# Designing an antibody Fv against ZapA

Target, cell division protein ZapA from Bacteroidales: MKDKLNITIRIAELPPFALQIDRKEEEMIRNAEYNVNKLWRTWRQRFTDKSSTEVLGMVAFQFAKLFTVLNRQADETVAVLDRFERQLDSLLLDIDALGSGGSMPPSDADKRP

Starting Fv, with VH and VL each numbered sequentially: VH: EVQLVQSGAEVKKPGESLRISCKGSGYTFTDYEIEWVRQMPGKGLEWMGDIYPKKSYTNYSPSFQGHVTISADKSISTAYLQWSSLKASDTAMYYCARDSPESPNVLEYWGQGTLVTVSS VL: DIVMTQTPLSLPVTPGEPASISCKSSQSLLFFFEDKNFLTWYLQKPGQSPQLLIYWASKRASGVPDRFSGSGSGTDFTLKISRVEAEDVGVYYCQNNLLFVQTFGQGTKLEIK

Co-folded model of the target and the binder:
Amino acid sequence: MKDKLNITIRIAELPPFALQIDRKEEEMIRNAEYNVNKLWRTWRQRFTDKSSTEVLGMVAFQFAKLFTVLNRQADETVAVLDRFERQLDSLLLDIDALGSGGSMPPSDADKRP
Amino acid sequence: EVQLVQSGAEVKKPGESLRISCKGSGYTFTDYEIEWVRQMPGKGLEWMGDIYPKKSYTNYSPSFQGHVTISADKSISTAYLQWSSLKASDTAMYYCARDSPESPNVLEYWGQGTLVTVSS
Amino acid sequence: DIVMTQTPLSLPVTPGEPASISCKSSQSLLFFFEDKNFLTWYLQKPGQSPQLLIYWASKRASGVPDRFSGSGSGTDFTLKISRVEAEDVGVYYCQNNLLFVQTFGQGTKLEIK
Repeated sequence: MKDKLNITIRIAELPPFALQIDRKEEEMIRNAEYNVNKLWRTWRQRFTDKSSTEVLGMVAFQFAKLFTVLNRQADETVAVLDRFERQLDSLLLDIDALGSGGSMPPSDADKRP
Repeated sequence: EVQLVQSGAEVKKPGESLRISCKGSGYTFTDYEIEWVRQMPGKGLEWMGDIYPKKSYTNYSPSFQGHVTISADKSISTAYLQWSSLKASDTAMYYCARDSPESPNVLEYWGQGTLVTVSS
Repeated sequence: DIVMTQTPLSLPVTPGEPASISCKSSQSLLFFFEDKNFLTWYLQKPGQSPQLLIYWASKRASGVPDRFSGSGSGTDFTLKISRVEAEDVGVYYCQNNLLFVQTFGQGTKLEIK
């Protein structure tokens, strides 16, 4: 119980959300709350013809797009590391532990220069 | 008229602490984010982080997370940037800036800068 | 982080001539809901703080002369000065302001030949 916190987060104009979290997660959760609300606050002022909920939907879409881009970049990094590991394995004639990173089965459509 | 007035130049030694300030006037201080930007001698601009003074919520650039603390005292319309232990590589000009209402993170008004020199 | 790449890094110009600065981002800065881009330009004159020139890739800030124009979409952006004047010397920076983490280009130093 000492490592748990009861906190409230407020997103846009929604009713507050009560959460129980690990103490070490609080900073991350507060950053997420801030980031959502920063976009919503600014866009609410710009899109005066849209409801609070519509603007929140636009914010959600923007973060989902960012997440999709970051996932694609992570897949590309894994593919690069996998190719590098295979190259090291082919060069190392002696047994070595350098290949501890393992292979990933990346999609070729996500491998770009 | 919107103004951001920063504290004066600082000369420090490695390991010392420091807090520099940015005082906003001519607008409702708690309604706008304050952003911090570093410019190392002869180098470009680097975003460090921001604060929303109404709630004291912060974001940090990954490069500065854990190295600096951004805070604000809304009773005196002032944002702060502070180090608990300065490094020689912290020698730079530091700017505060206020967000535009037109778009997130558009830096509409800038302070005059605070030169921090950390010499060993 | 989104990488912003400016070219050229140094731009000597004869007064009265046009100038063009390129900025490329490592991912799209397009805001799908308004066909606008999260791309901002600043000028830092010698010995001064940076000043806002252009936001939304193409909208001039208040007080900025109409010889300055911005264009581009997605990942490729251009700042143009139709007729360079002596007061335009300084370093030009592009900035992504897509989300809560911002990055700047390296800067382009405009100088009079």

Every structure and binding outcome here comes from computation, not from measurement.

## Round 1

Problem: Relative to the starting design, our reference, would VH E35Q + VL W56D + VL L99M be expected to raise or lower binding?

Solution: Lower it, most likely. In the reference, VH Glu35 forms a salt bridge with target Lys38, VL Trp56 lies against target Arg46, and VL Leu99 meets target Leu39, Phe63 and Leu66. The variant cannot be placed reliably, so the neutralized acid is only a suspect.

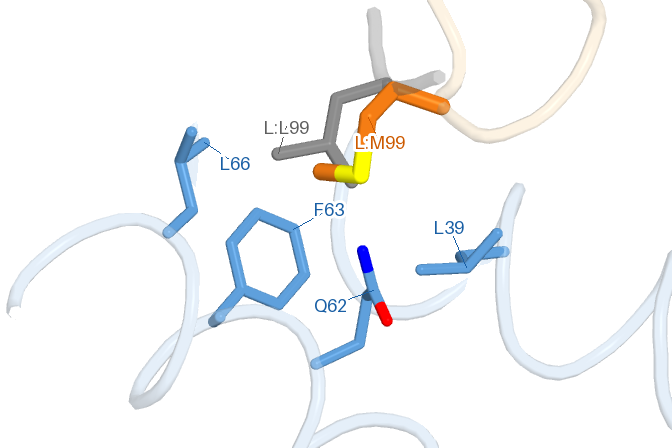
VL L99M beside target Leu39, Phe63 and Leu66, with the old side chain gray, the new one orange and target residues blue. Only one of the repeated predictions is pictured each time, with dashes for its possible hydrogen bonds; a bond that most other predictions lack is treated as absent in the text.

## Round 2

Problem: Is VH Y57Q + VL F31Y + VL F32R an upgrade?

Solution: No, a large predicted downgrade. VH Tyr57 normally contacts target Glu33 and Tyr34, while the two VL phenylalanines cover target Trp43, Phe47 and Phe61. No dependable structure emerges, but trading two rings for flexible polar chains plausibly costs packing.

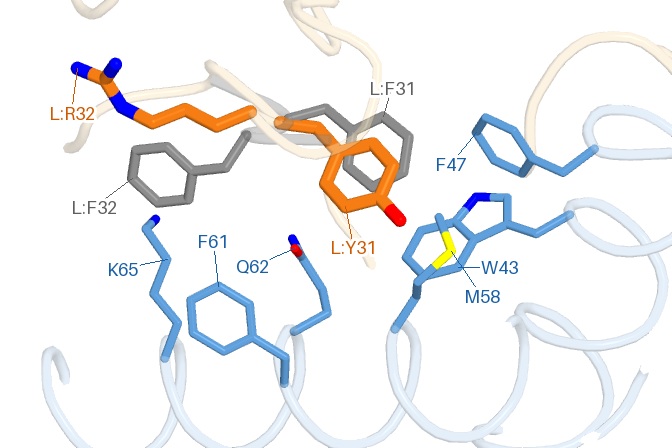
VL F31Y + VL F32R, overlaid on the reference pose, near target Trp43, Phe47 and Phe61.

## Round 3

Problem: Should we expect VH E33Y + VH P104L + VL L98A to keep, gain or lose binding?

Solution: It is likely to lose binding. Tyrosine cannot reproduce the salt bridge from VH Glu33 to target Arg41. VH Pro104 rests on target Leu39 and Thr42 in the reference, while VL Leu98 only grazes target Gln62. With the new arrangement uncertain, we cannot apportion blame.

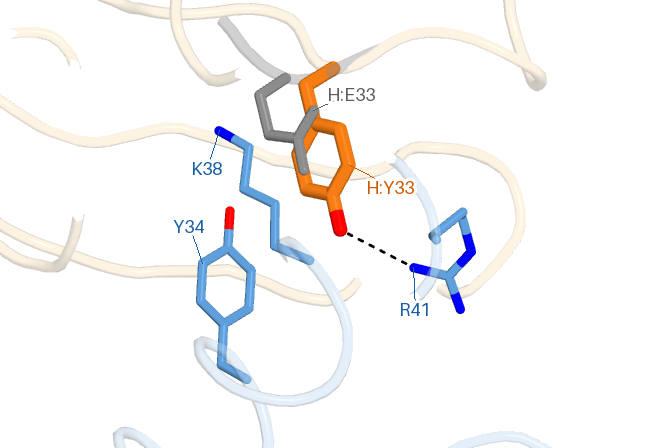
VH E33Y beside target Tyr34, Lys38 and Arg41.

## Round 4

Problem: Would VH E33D + VH Y57W + VL E34D be expected to raise or lower binding?

Solution: Raise it, most likely, and by a lot. The shorter VH Asp33 bridges to both Lys38 and Arg41 of the target and hydrogen-bonds to its Tyr34, while VH Asp50 loses its own bond to that tyrosine. VH Trp57 retains the old contacts and also reaches target Asn37. VL Asp34 preserves the salt bridge to target Arg46. All three swaps enter the reference.

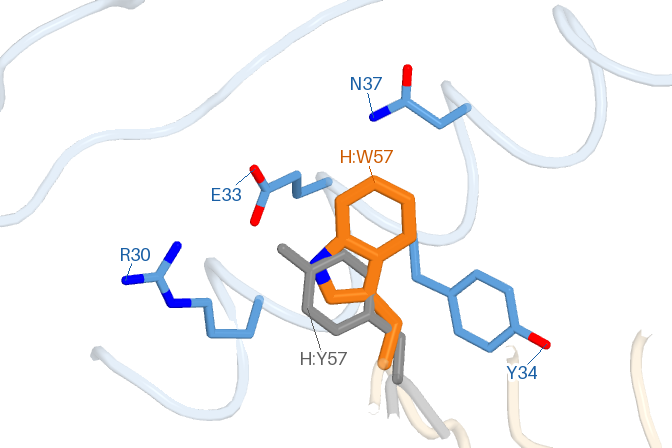
VH Y57W beside target Glu33, Tyr34 and Asn37.

## Round 5

Problem: Is VH P101R + VH P104L + VL L99S an upgrade?

Solution: No, a steep predicted downgrade. In CDR-H3, VH Arg101 leans on target Gln45 and VH Leu104 adds contact with target Lys38. However, small, polar VL Ser99 abandons target Leu39, Phe63 and Leu66. Uncovering that hydrophobic patch may outweigh the additions.

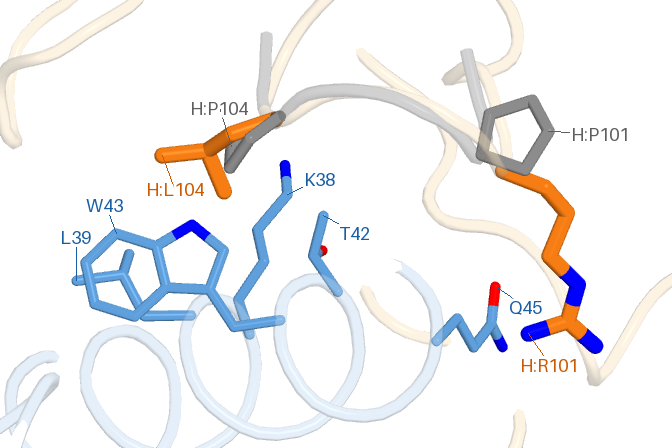
VH P104L + VH P101R near target Lys38, Leu39, Thr42 and Gln45.

## Round 6

Problem: Is VH D99I + VL F31M + VL L99S expected to keep, gain or lose binding?

Solution: A loss is likely. VH Ile99 cannot pair with target Lys38, and the bridges from VH Asp33 and VH Glu35 to that lysine vanish too, suggesting that the acids work as a network. VL Met31 retains target Trp43 but leaves Phe47 and Met58, and VL Ser99 again makes no lasting contact.

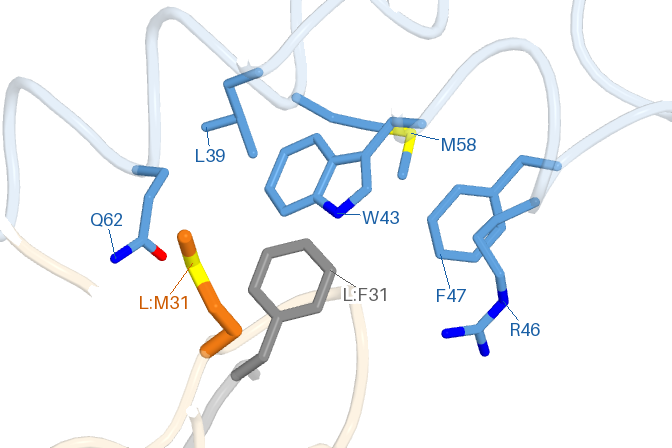
VL F31M near target Trp43, Phe47, Met58 and Gln62.

## Round 7

Problem: Would VH D33S + VH N59A + VL F33Y raise or lower predicted binding?

Solution: Lower it sharply, most likely. The Fv shifts: VH Ser33 hydrogen-bonds to target Gln45 instead of bridging to Lys38 and Arg41, and VH Ala59 loses the hydrogen bond to target Asn35. VL Tyr33 gains one to target Lys50, apparently too little compensation.

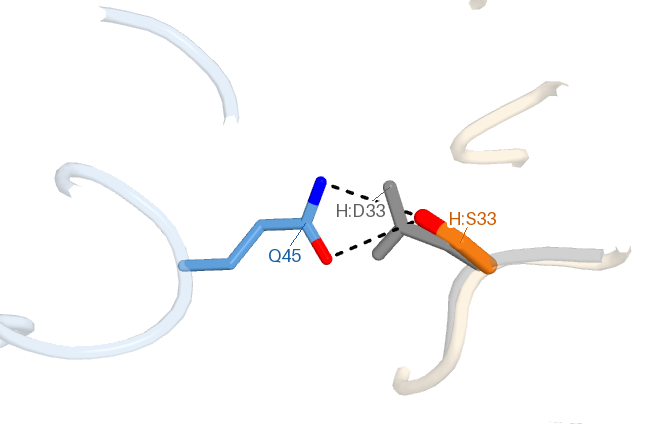
VH D33S near target Gln45, with the old binder overlaid on the new pose.

## Round 8

Problem: Is VH W57Y + VL L98G + VL L99I an upgrade?

Solution: No, more of a predicted sidegrade, and the reference stands. VH Tyr57 gives up target Asn37 and the hydrogen bond to target Glu33. VL Ile99 still covers target Leu39 and Phe63, and VL Gly98 sacrifices only glancing contacts. This hints that tryptophan alone does not explain round 4.

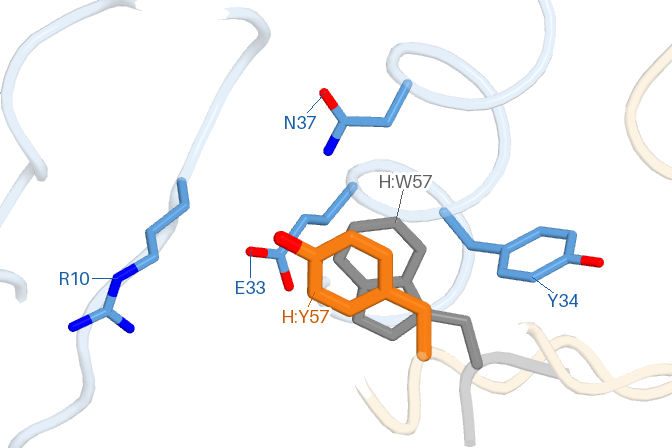
VH W57Y beside target Glu33, Tyr34 and Asn37.

## Round 9

Problem: Should VH Y52V + VH S103R + VL L99F keep, gain or lose binding?

Solution: It is predicted to lose heavily. The swaps remove the VH Tyr52 ring from target Tyr34 and Arg41, add positive charge near a basic helix, and enlarge VL Leu99. Each could hurt, but no trustworthy pose tells us which does.

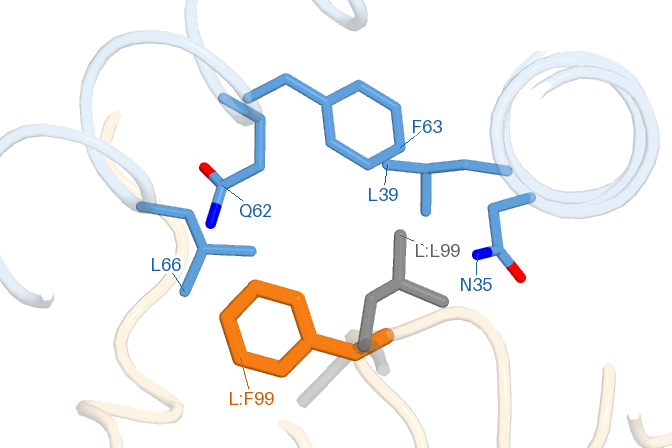
VL L99F near target Leu39, Phe63 and Leu66.

## Round 10

Problem: Would VH K55Y + VH E102G + VH P104L be expected to raise or lower binding?

Solution: Raise it, most likely. VH Tyr55 settles against target Arg10, where lysine had no stable contact and may have been repelled. VH Gly102 replaces a marginally engaged glutamate and hydrogen-bonds through its backbone to target Gln45. VH Leu104 exchanges target Leu39 for Lys38 while keeping Thr42. That leucine also appears in two losing variants, so we credit only the combination, which becomes the reference.

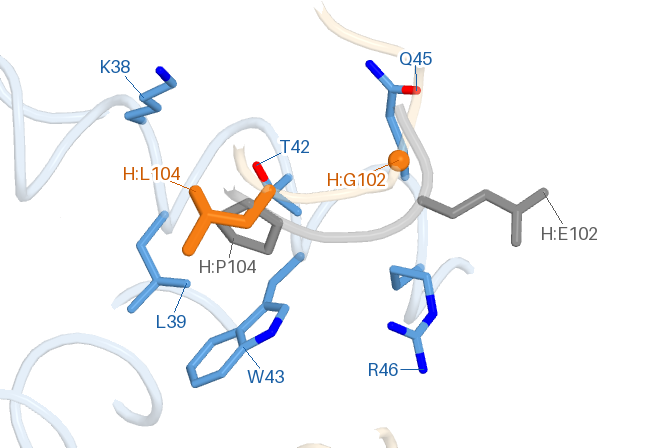
VH P104L + VH E102G near target Lys38, Thr42 and Gln45.

## Round 11

Problem: Is VH E35S + VH Y55R + VL F33R an upgrade?

Solution: No, a severe predicted downgrade. VH Ser35 drops a salt bridge to target Lys38. VH Arg55 faces target Arg10, while VL Arg33 approaches target Lys50 and leaves Trp43 and Phe61. Lost attraction and added repulsion probably compound each other.

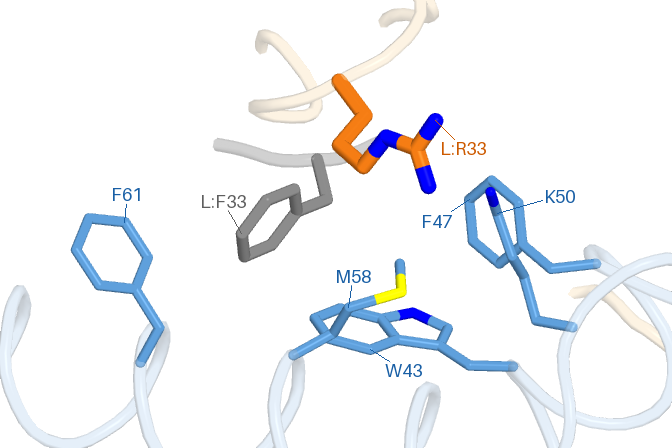
VL F33R near target Trp43, Lys50, Met58 and Phe61.

## Round 12

Problem: Do we expect VH Y52Q + VH D99Q + VH L104K to keep, gain or lose binding?

Solution: A large loss is likely. The variant has no convincing placement, so we reason from the reference. The VH Tyr52 ring disappears, and target Lys38 loses an acidic partner while its leucine neighbor becomes a potentially repellent lysine.

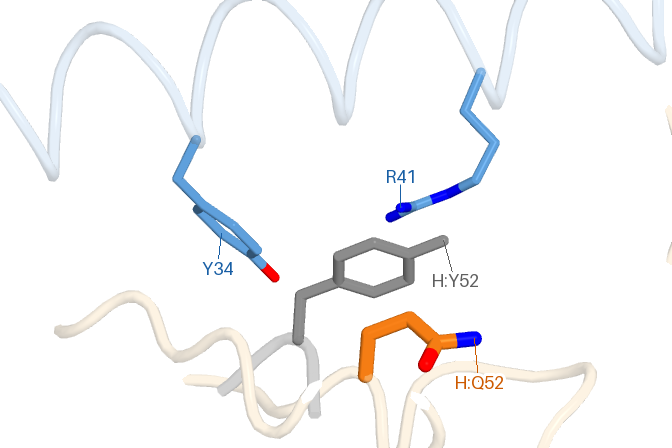
VH Y52Q beside target Tyr34 and Arg41.

## Round 13

Problem: Would VH Y52S + VL F32L + VL D34I raise or lower predicted binding?

Solution: Lower it greatly, most likely. In the reference, VL Asp34 hydrogen-bonds to target Trp43 and pairs with target Arg46, neither of which an isoleucine side chain can do. VL Phe32 lies against target Phe61 and Lys65. Its ring goes, as does that of VH Tyr52, though the resulting contacts remain unresolved.

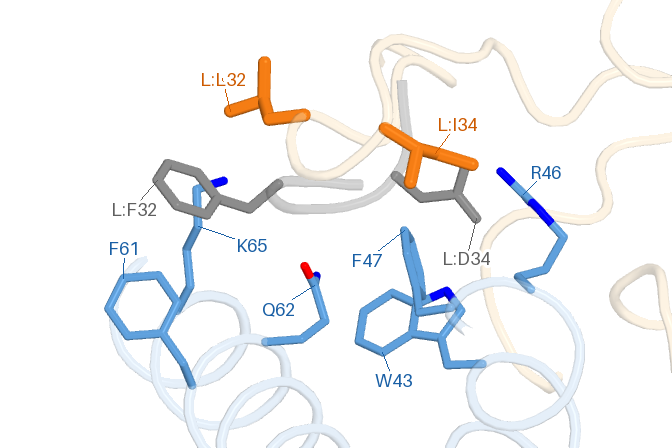
VL D34I + VL F32L, overlaid on the reference pose, near target Trp43, Arg46 and Phe61.

## Round 14

Problem: Is VH I51T + VH Y52W + VL D35T an upgrade?

Solution: No, a predicted downgrade. VH Trp52 still meets target Tyr34 and Arg41, and VH Thr51 remains peripheral. VL Thr35 loses a faint contact with target Arg46, and VH Asp33 no longer packs against target Lys38. These small changes do not clearly explain the result.

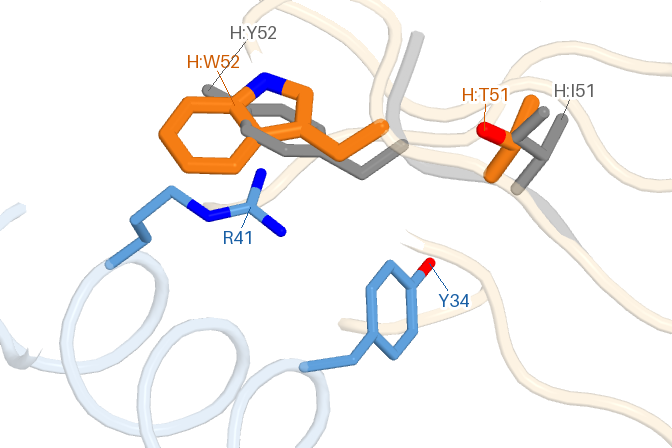
VH Y52W + VH I51T beside target Tyr34 and Arg41.

## Round 15

Problem: Is VH P101M + VH G102D + VL F31Q expected to keep, gain or lose binding?

Solution: It is likely to keep it, and the reference stays. VH Met101 and VH Asp102 both press against target Gln45, replacing the backbone hydrogen bond. VL Gln31 merely brushes target Trp43, while VH Leu104 picks up target Leu39. Gains and losses may cancel.

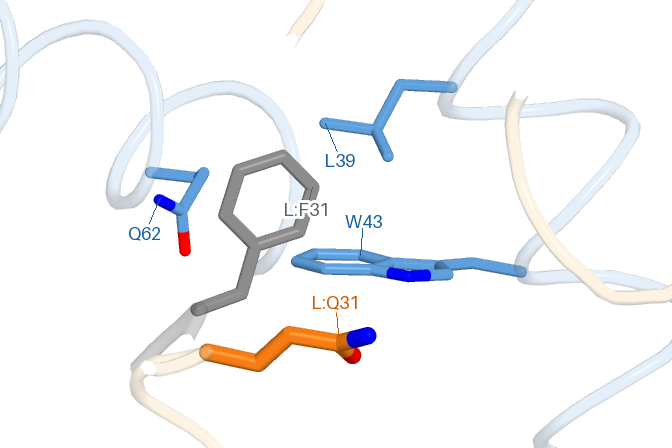
VL F31Q near target Leu39, Trp43 and Gln62.

## What ZapA wants from a binder

The best design comes from round 10 and carries VH E33D + VH K55Y + VH Y57W + VH E102G + VH P104L + VL E34D. It is predicted to bind far better than the start, with moderate confidence in its interface.

Final sequence: VH: EVQLVQSGAEVKKPGESLRISCKGSGYTFTDYDIEWVRQMPGKGLEWMGDIYPKYSWTNYSPSFQGHVTISADKSISTAYLQWSSLKASDTAMYYCARDSPGSLNVLEYWGQGTLVTVSS VL: DIVMTQTPLSLPVTPGEPASISCKSSQSLLFFFDDKNFLTWYLQKPGQSPQLLIYWASKRASGVPDRFSGSGSGTDFTLKISRVEAEDVGVYYCQNNLLFVQTFGQGTKLEIK

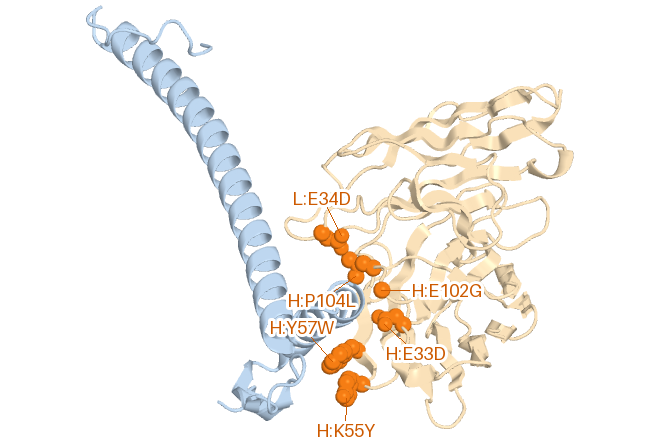
The final complex, with the target pale blue, the binder pale orange and side chains that differ from the start as orange spheres.

Because swaps always come in groups, individual preferences are inferences. The predictions favor acids at VH 33, 35, 50 and 99 around target Lys38, with VH Asp33 also reaching target Arg41, and another at VL 34 for target Arg46.

They also favor aromatic rings in CDR-H2: VH Tyr52 and either tryptophan or tyrosine at VH 57 against target Tyr34, with VH Tyr55 against target Arg10. VH Gly102 and VH Leu104 suit this combination, although the glycine appears replaceable.

In CDR-L1, VL Phe32 and VL Phe33 cover the patch around target Met58 and Phe61, while VL 31 seems more forgiving. Leucine or isoleucine looks safest at VL 99, though it is not among the final model's main contacts.

The predictions argue against neutralizing the acid cluster, stripping the ring from VH 52, or placing positive charge near target Arg10, Lys38 or Lys50.